# Mutating a minibinder against ferrous iron transport protein A

The target is ferrous iron transport protein A from a Gammaproteobacteria bacterium.

Target sequence: MKHAHKKMTDLSRLGTGETAHITGIHAPDDIRQRLQAMGLRTGREARVIRRTRLGPMQIRIGSVDLIMRRRDAARVAIVTAQ

Starting binder: MSKELIKKAEKLAKEFEKAVEKKAKKNKSPKDQKLFQAYKRHFQIFEFQAKKGGGKQDEYDIEDLIDDMEEMLDFLKKQ

This is the structural model for those sequences.
Amino acid sequence: MKHAHKKMTDLSRLGTGETAHITGIHAPDDIRQRLQAMGLRTGREARVIRRTRLGPMQIRIGSVDLIMRRRDAARVAIVTAQ
Amino acid sequence: MSKELIKKAEKLAKEFEKAVEKKAKKNKSPKDQKLFQAYKRHFQIFEFQAKKGGGKQDEYDIEDLIDDMEEMLDFLKKQ
Repeated sequence: MKHAHKKMTDLSRLGTGETAHITGIHAPDDIRQRLQAMGLRTGREARVIRRTRLGPMQIRIGSVDLIMRRRDAARVAIVTAQ
Repeated sequence: MSKELIKKAEKLAKEFEKAVEKKAKKNKSPKDQKLFQAYKRHFQIFEFQAKKGGGKQDEYDIEDLIDDMEEMLDFLKKQ
């Protein structure tokens, strides 16, 4: 019996076109609440729509797109299907 | 105390809003319209947080919000 080959990482490591499920936000309360207000909540699926090498990431959650700094994306824990 | 930072944040927010509107007006592609809506949403969250944060750990929060907005504005202008 095997668990699915899930990979625990953070949102900033997700590549364009890839999806993952949000498992948590690891940030001070003010920052965490701001990220949650953007729609980043545990259990939601996120897809990377666009990223550049050094620029912000465009993330889709449901039908809504968000723009966020890579350092904020790094605070968002995710799990991917491998 | 944080008067200068709040003034800078307000100026950046107005500049950002104008830049988003200008870009969205010029580029009507569906893909890029979703991008500009994401920038607009980011601006709305920024503005709400700046107004909410006065009087708490607001100096650090305002500085972080300014850094965020400056970074986003720089990349928006390159679109």

All structures and effects here were computed rather than measured, with each effect judged by comparing predicted interfaces.

## Helix 3 and the target's arginines

The first design gave the binder alanine in place of Lys56, which had no steady contact, and arginine in place of Glu71, which packed against target Arg69 and formed a salt bridge with target Arg71. Predicted affinity decreased sharply, and no reliable pose emerged. A positive charge facing two arginines was the likelier cause, although the mutations were not separated.

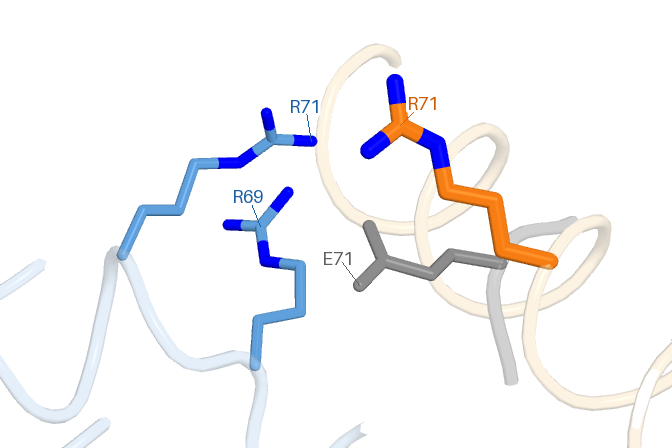
Arginine in place of Glu71, overlaid on the earlier pose near target Arg69 and Arg71, with the old side chain gray, the new one orange and target residues blue. Each close-up shows one of several predicted models, with close polar atoms joined by dashes; the text counts only contacts that most of the models share.

Next came tryptophan in place of Asp68 and isoleucine in place of Glu71. Binder Asp68 had been salt-bridged to target Arg69, close to target Asp72. This design ranked far lower and could not be docked with confidence, probably because two hydrophobic groups had replaced the acids facing a positive patch.

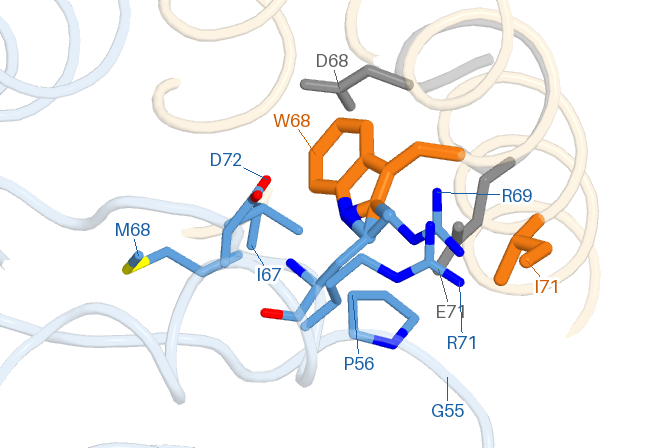
Tryptophan in place of Asp68 and isoleucine in place of Glu71, near target Arg69, Arg71 and Asp72.

The same two arginine partners were then changed to glutamate in place of Asp68 and aspartate in place of Glu71. The modelled interface deteriorated greatly. The new acids paired with target Arg34 and Arg69 respectively, while binder His42 and Phe75 each lost a packing contact. Side-chain length apparently mattered as well as charge.

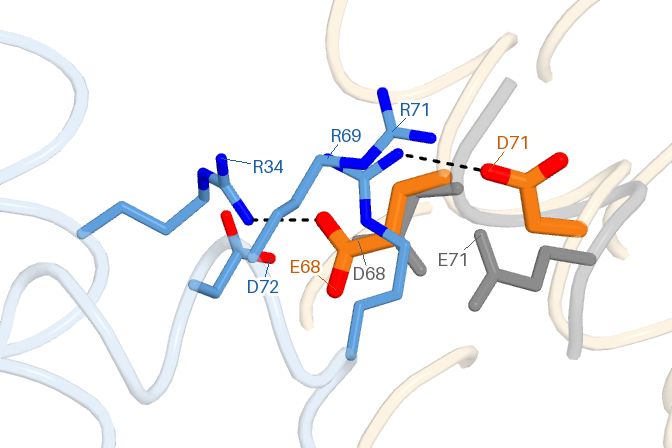
Glutamate in place of Asp68 and aspartate in place of Glu71, with target Arg34, Arg69, Arg71 and Asp72.

## The hydrophobic contacts

On helix 2, the binder received asparagine in place of Ile45, which had rested against target Met38. The design was expected to be a much weaker binder. Asn45 found no steady partner, the pose shifted, and binder His42 lost its hold on target Ile67. A polar amide presumably could not replace the hydrophobic contact with methionine.

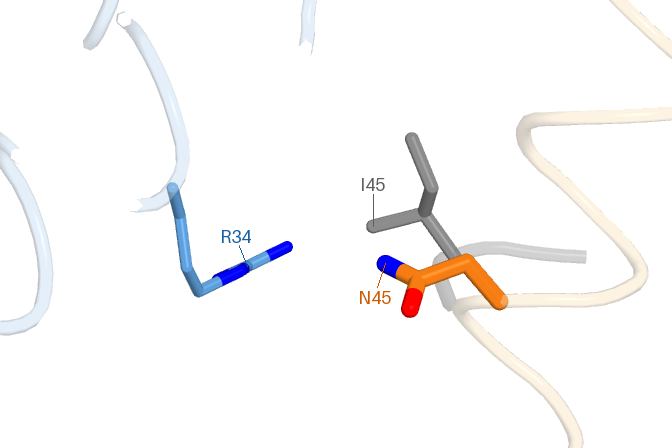
Asparagine in place of Ile45 near target Arg34, with the old binder overlaid on the new pose.

Valine in place of Ile45 was paired with serine in place of Glu71, altering the contacts with target Met38 and the arginines together. The result was far inferior by the score, with no dependable pose. Either the shorter hydrophobic group or the missing acid could have been responsible.

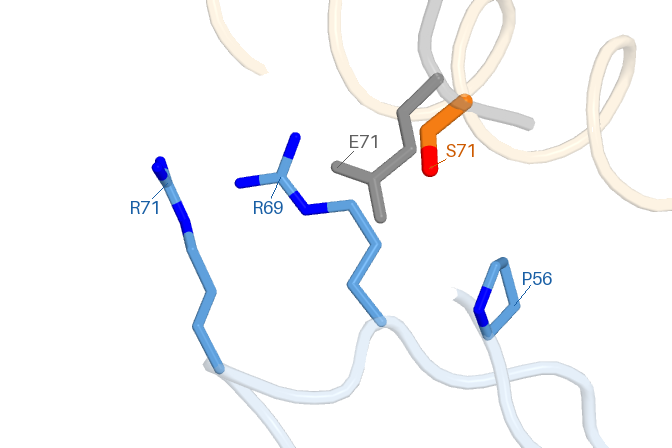
Serine in place of Glu71, near target Pro56, Arg69 and Arg71.

Another design had glutamine in place of Asp64 and isoleucine in place of Met72. Binder Asp64 had bridged target Arg34 and Arg69, and Met72 had nestled among target Pro56, Ile67, Met68 and Arg69. Predicted affinity fell steeply, and the pose became uncertain. Branched isoleucine may have fitted poorly where flexible methionine had lain.

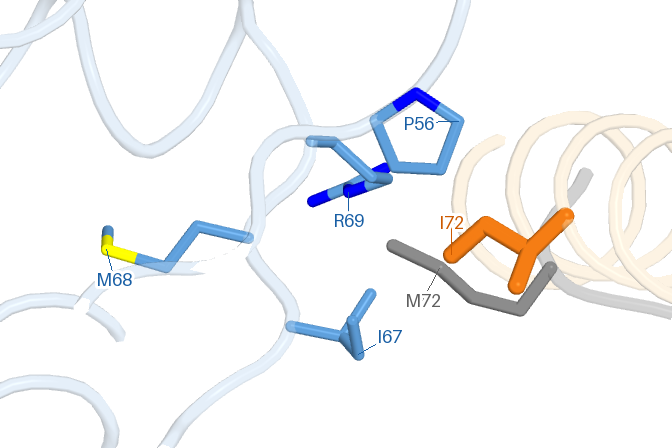
Isoleucine in place of Met72, beside target Pro56, Ile67, Met68 and Arg69.

## Charged side chains on both helices

Glutamine in place of Asp64, the partner of two target arginines, returned with methionine in place of the noncontacting Lys56. The ranking was about the same, so the starting binder remained the best design so far. Gln64 hydrogen-bonded to target Arg71, which lost its salt bridge to binder Glu71. This tolerance of glutamine pointed to Ile72 as the previous design's problem.

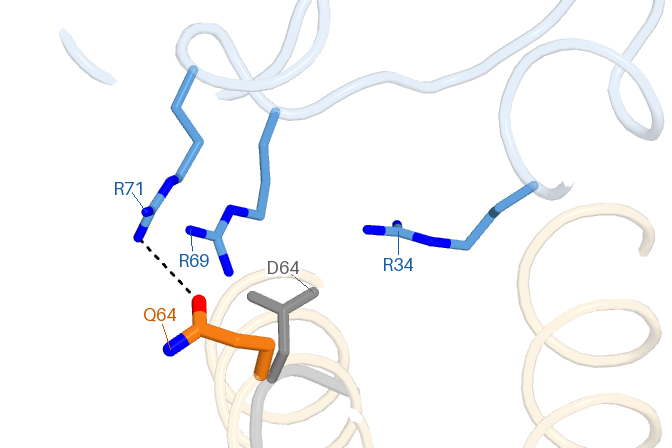
Glutamine in place of Asp64, with target Arg34, Arg69 and Arg71.

On helix 2, glutamate in place of Lys34 accompanied lysine in place of Arg41. Binder Lys34 had hydrogen-bonded to the backbone of target Ser63, near target Arg60, and Arg41 had packed against target Val64. The design ranked much lower and yielded no credible pose. Glutamate could not donate that hydrogen bond and may have been repelled by target Asp65, though Lys41 could also have contributed.

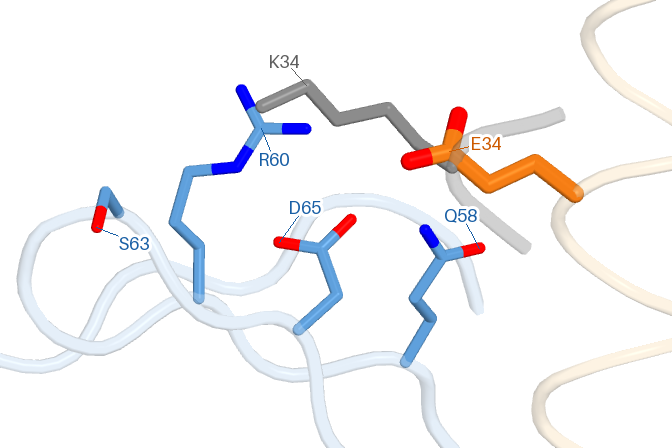
Glutamate in place of Lys34, near target Arg60, Ser63 and Asp65.

## Around target Arg34 and Asp30

The binder next took alanine in place of Leu65, which had packed against target Arg34. Predicted affinity increased, making this the best design so far, and Ala65 was carried forward. Alanine only grazed the arginine, so the gain did not come from added contact. The smaller side chain may have eased crowding while still favoring a helix.

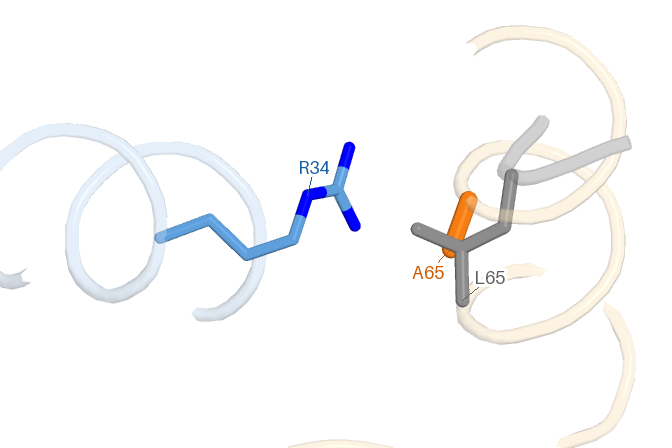
Alanine in place of Leu65, beside target Arg34.

Arginine in place of Asp61 reversed a binder loop charge that had sat against the similarly charged target Asp30. The modelled interface was essentially unchanged, and the mutation was not kept. Arg61 did form a salt bridge with Asp30, but such a pair may be worth little in a flexible loop.

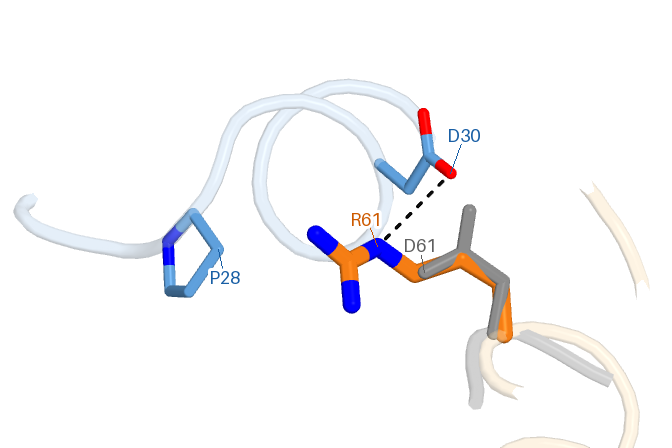
Arginine in place of Asp61, near target Pro28 and Asp30.

## The flanks of the interface

Asparagine in place of Asp68 neutralized a binder acid that had paired with target Arg69 and lain near target Asp72. A far weaker binder was predicted. Asn68 still packed against Arg69, but the salt bridge was gone, as was the packing of binder His42 on target Ile67. Since the shape hardly changed, the attraction to Arg69 probably outweighed any repulsion from Asp72.

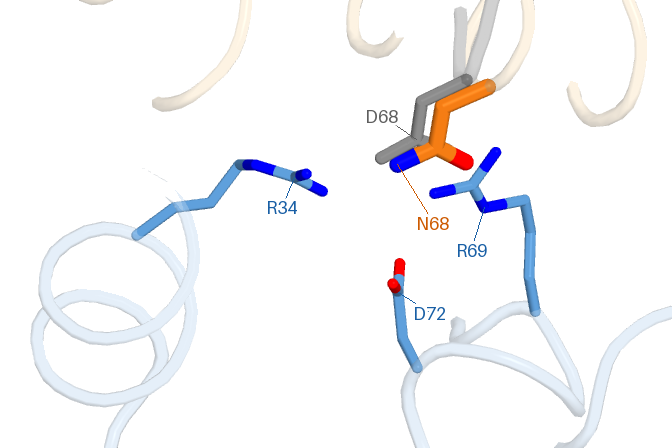
Asparagine in place of Asp68, with target Arg34, Arg69 and Asp72.

Arginine was then put in place of both Lys34 and Glu71. The lysine had contacted target Ser63 and Asp65, and the glutamate target Arg69 and Arg71. This design was inferior by the score. Binder Arg34 kept the backbone hydrogen bond and gained a salt bridge to target Asp65, whereas binder Arg71 held no steady contact, making it the more plausible liability.

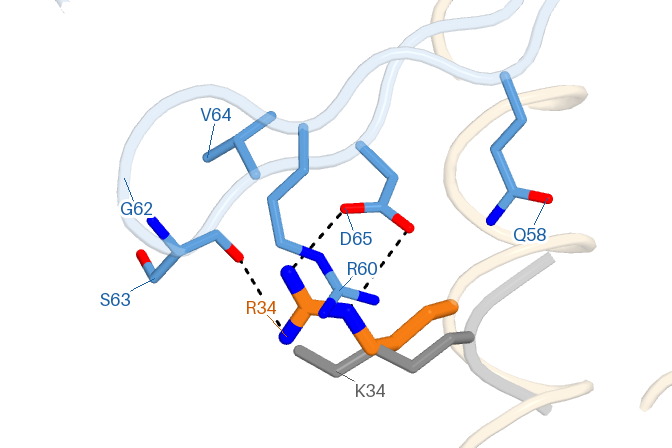
Arginine in place of Lys34, with target Arg60, Ser63 and Asp65.

Tryptophan in place of Met72 enlarged the binder residue lying against target Pro56, Ile67 and Arg69. The modelled interface deteriorated severely. The pose shifted, and Trp72 settled against target Arg50, Thr52, Pro56 and Met57, suggesting that the rigid ring did not fit the methionine's site.

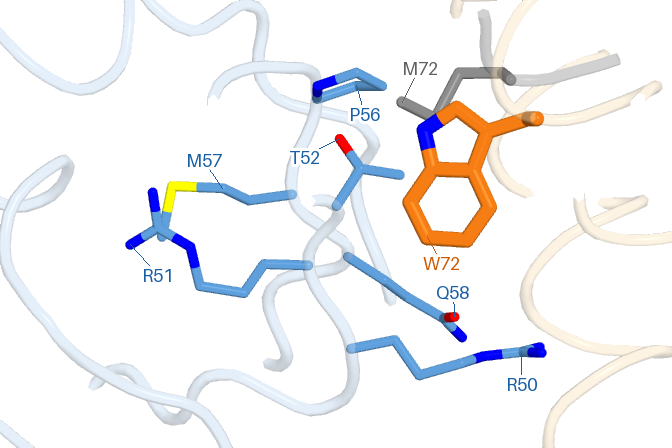
Tryptophan in place of Met72 near target Arg50, Thr52, Pro56 and Met57, with the old binder overlaid on the new pose.

Toward the end of helix 2 came phenylalanine in place of Gln49, which had packed against target Arg34, and tyrosine in place of Gly53, which had no steady contact. The design ranked higher and became the best design so far, with both mutations retained. Phe49 covered target Gln33, Arg34 and Ala37, and Tyr53 hydrogen-bonded to Gln33. Broader coverage of this target helix likely helped, though neither mutation could be credited alone.

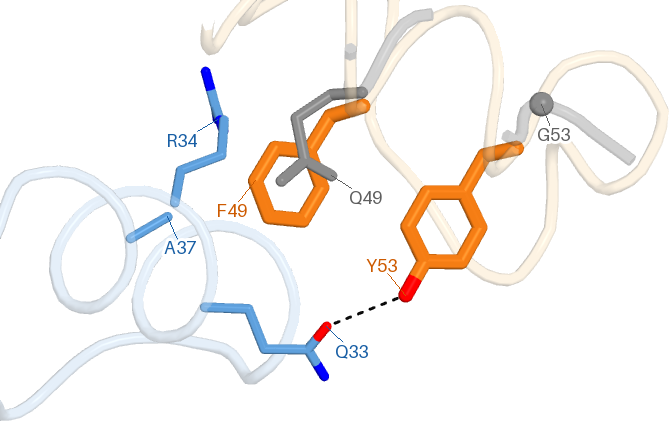
Phenylalanine in place of Gln49 and tyrosine in place of Gly53, with target Gln33, Arg34 and Ala37.

## Helix 2 against the target's strand

Tyrosine in place of Ala38 was combined with leucine in place of His42. Binder Ala38 had lain against target Asp65, Leu66 and Ile67, and His42 had packed on Ile67 and hydrogen-bonded to its backbone. Predicted affinity dropped heavily, leaving no trustworthy pose. Tyrosine was probably too bulky, and leucine could not supply the hydrogen bond.

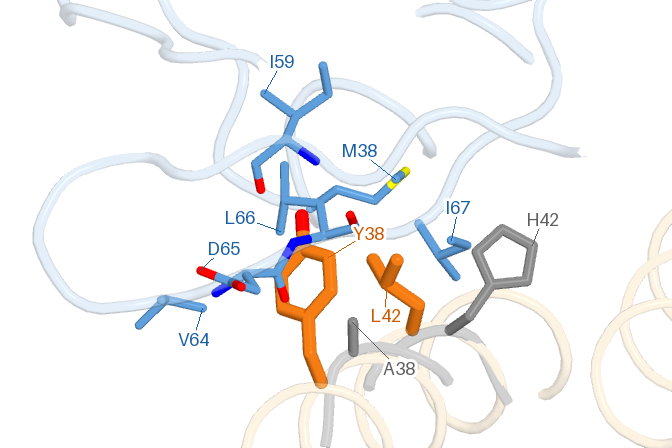
Tyrosine in place of Ala38 and leucine in place of His42, overlaid on the earlier pose near target Asp65, Leu66 and Ile67.

Two binder alanines were then replaced: threonine in place of Ala38, against the strand, and glutamine in place of Ala65, at the edge of target Arg34. The design ranked far lower, without a convincing pose. Both sites may have lacked room, but their effects could not be separated.

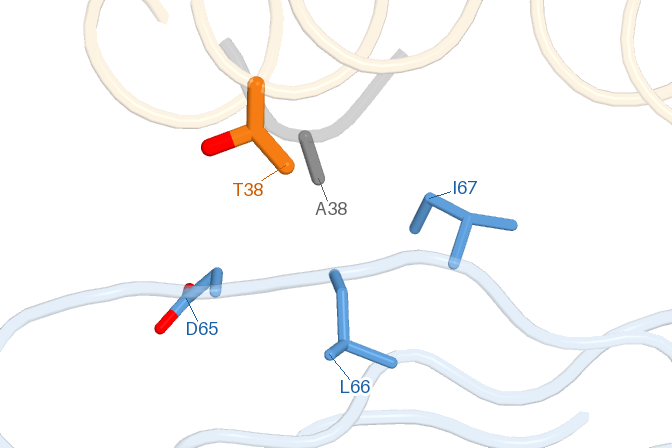
Threonine in place of Ala38, beside target Asp65, Leu66 and Ile67.

Arginine in place of Lys34, which had contacted target Ser63 and Asp65 near Arg60, was now joined by phenylalanine in place of the noncontacting Leu73. This was expected to be a stronger binder, and both mutations were kept. Binder Arg34 again bridged to target Asp65, while binder Phe46 and Tyr60 gained contacts with target Arg34. Phe73 made no steady target contact, so any contribution from it was presumably indirect.

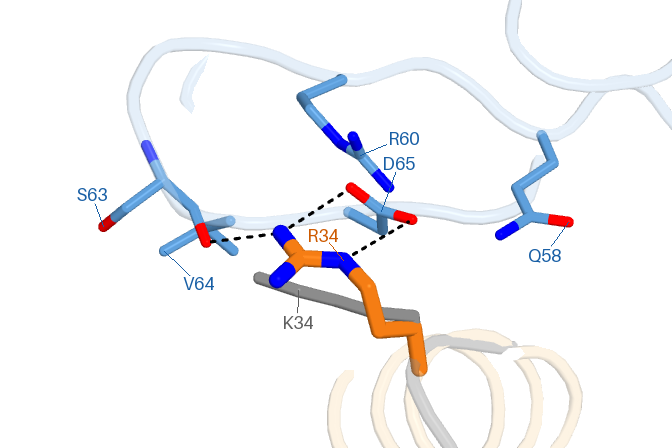
Arginine in place of Lys34, with target Gln58, Arg60, Ser63 and Asp65.

## The whole interface

That design was the best overall, carrying Arg34, Phe49, Tyr53, Ala65 and Phe73. It ranked far above the starting binder, with a confidently predicted interface.

Final binder: MSKELIKKAEKLAKEFEKAVEKKAKKNKSPKDQRLFQAYKRHFQIFEFFAKKYGGKQDEYDIEDAIDDMEEMFDFLKKQ

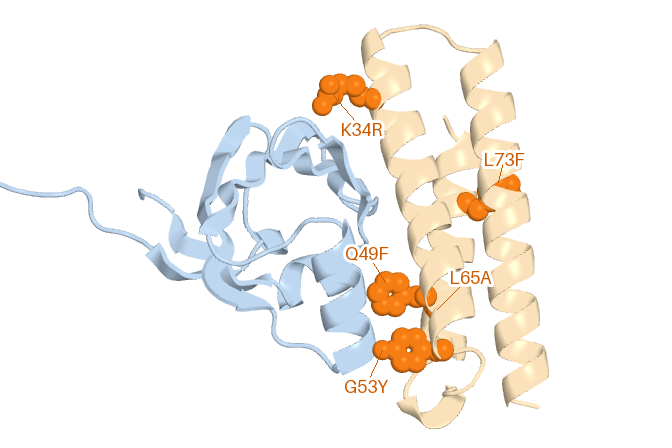
The final complex, with the target pale blue, the binder pale orange and the mutated side chains as orange spheres.

Along the target's strand, the predictions favored a small binder residue at 38, histidine at 42 to meet the backbone of target Ile67, and a basic residue at 34 near target Ser63 and Asp65. Against the target's helix, they favored isoleucine at binder position 45, aromatics at 49 and 53 taken together, and alanine at 65. On helix 3, they favored Asp68 opposite target Arg69, with flexible Met72 beside it. Binder positions 61 and 64 were more forgiving.

The predictions disfavored neutralizing binder Asp68, putting a polar amide at 45, and placing a large ring at 72. Designs that enlarged binder Ala38 or replaced Glu71 also consistently ranked lower, although each carried a second mutation.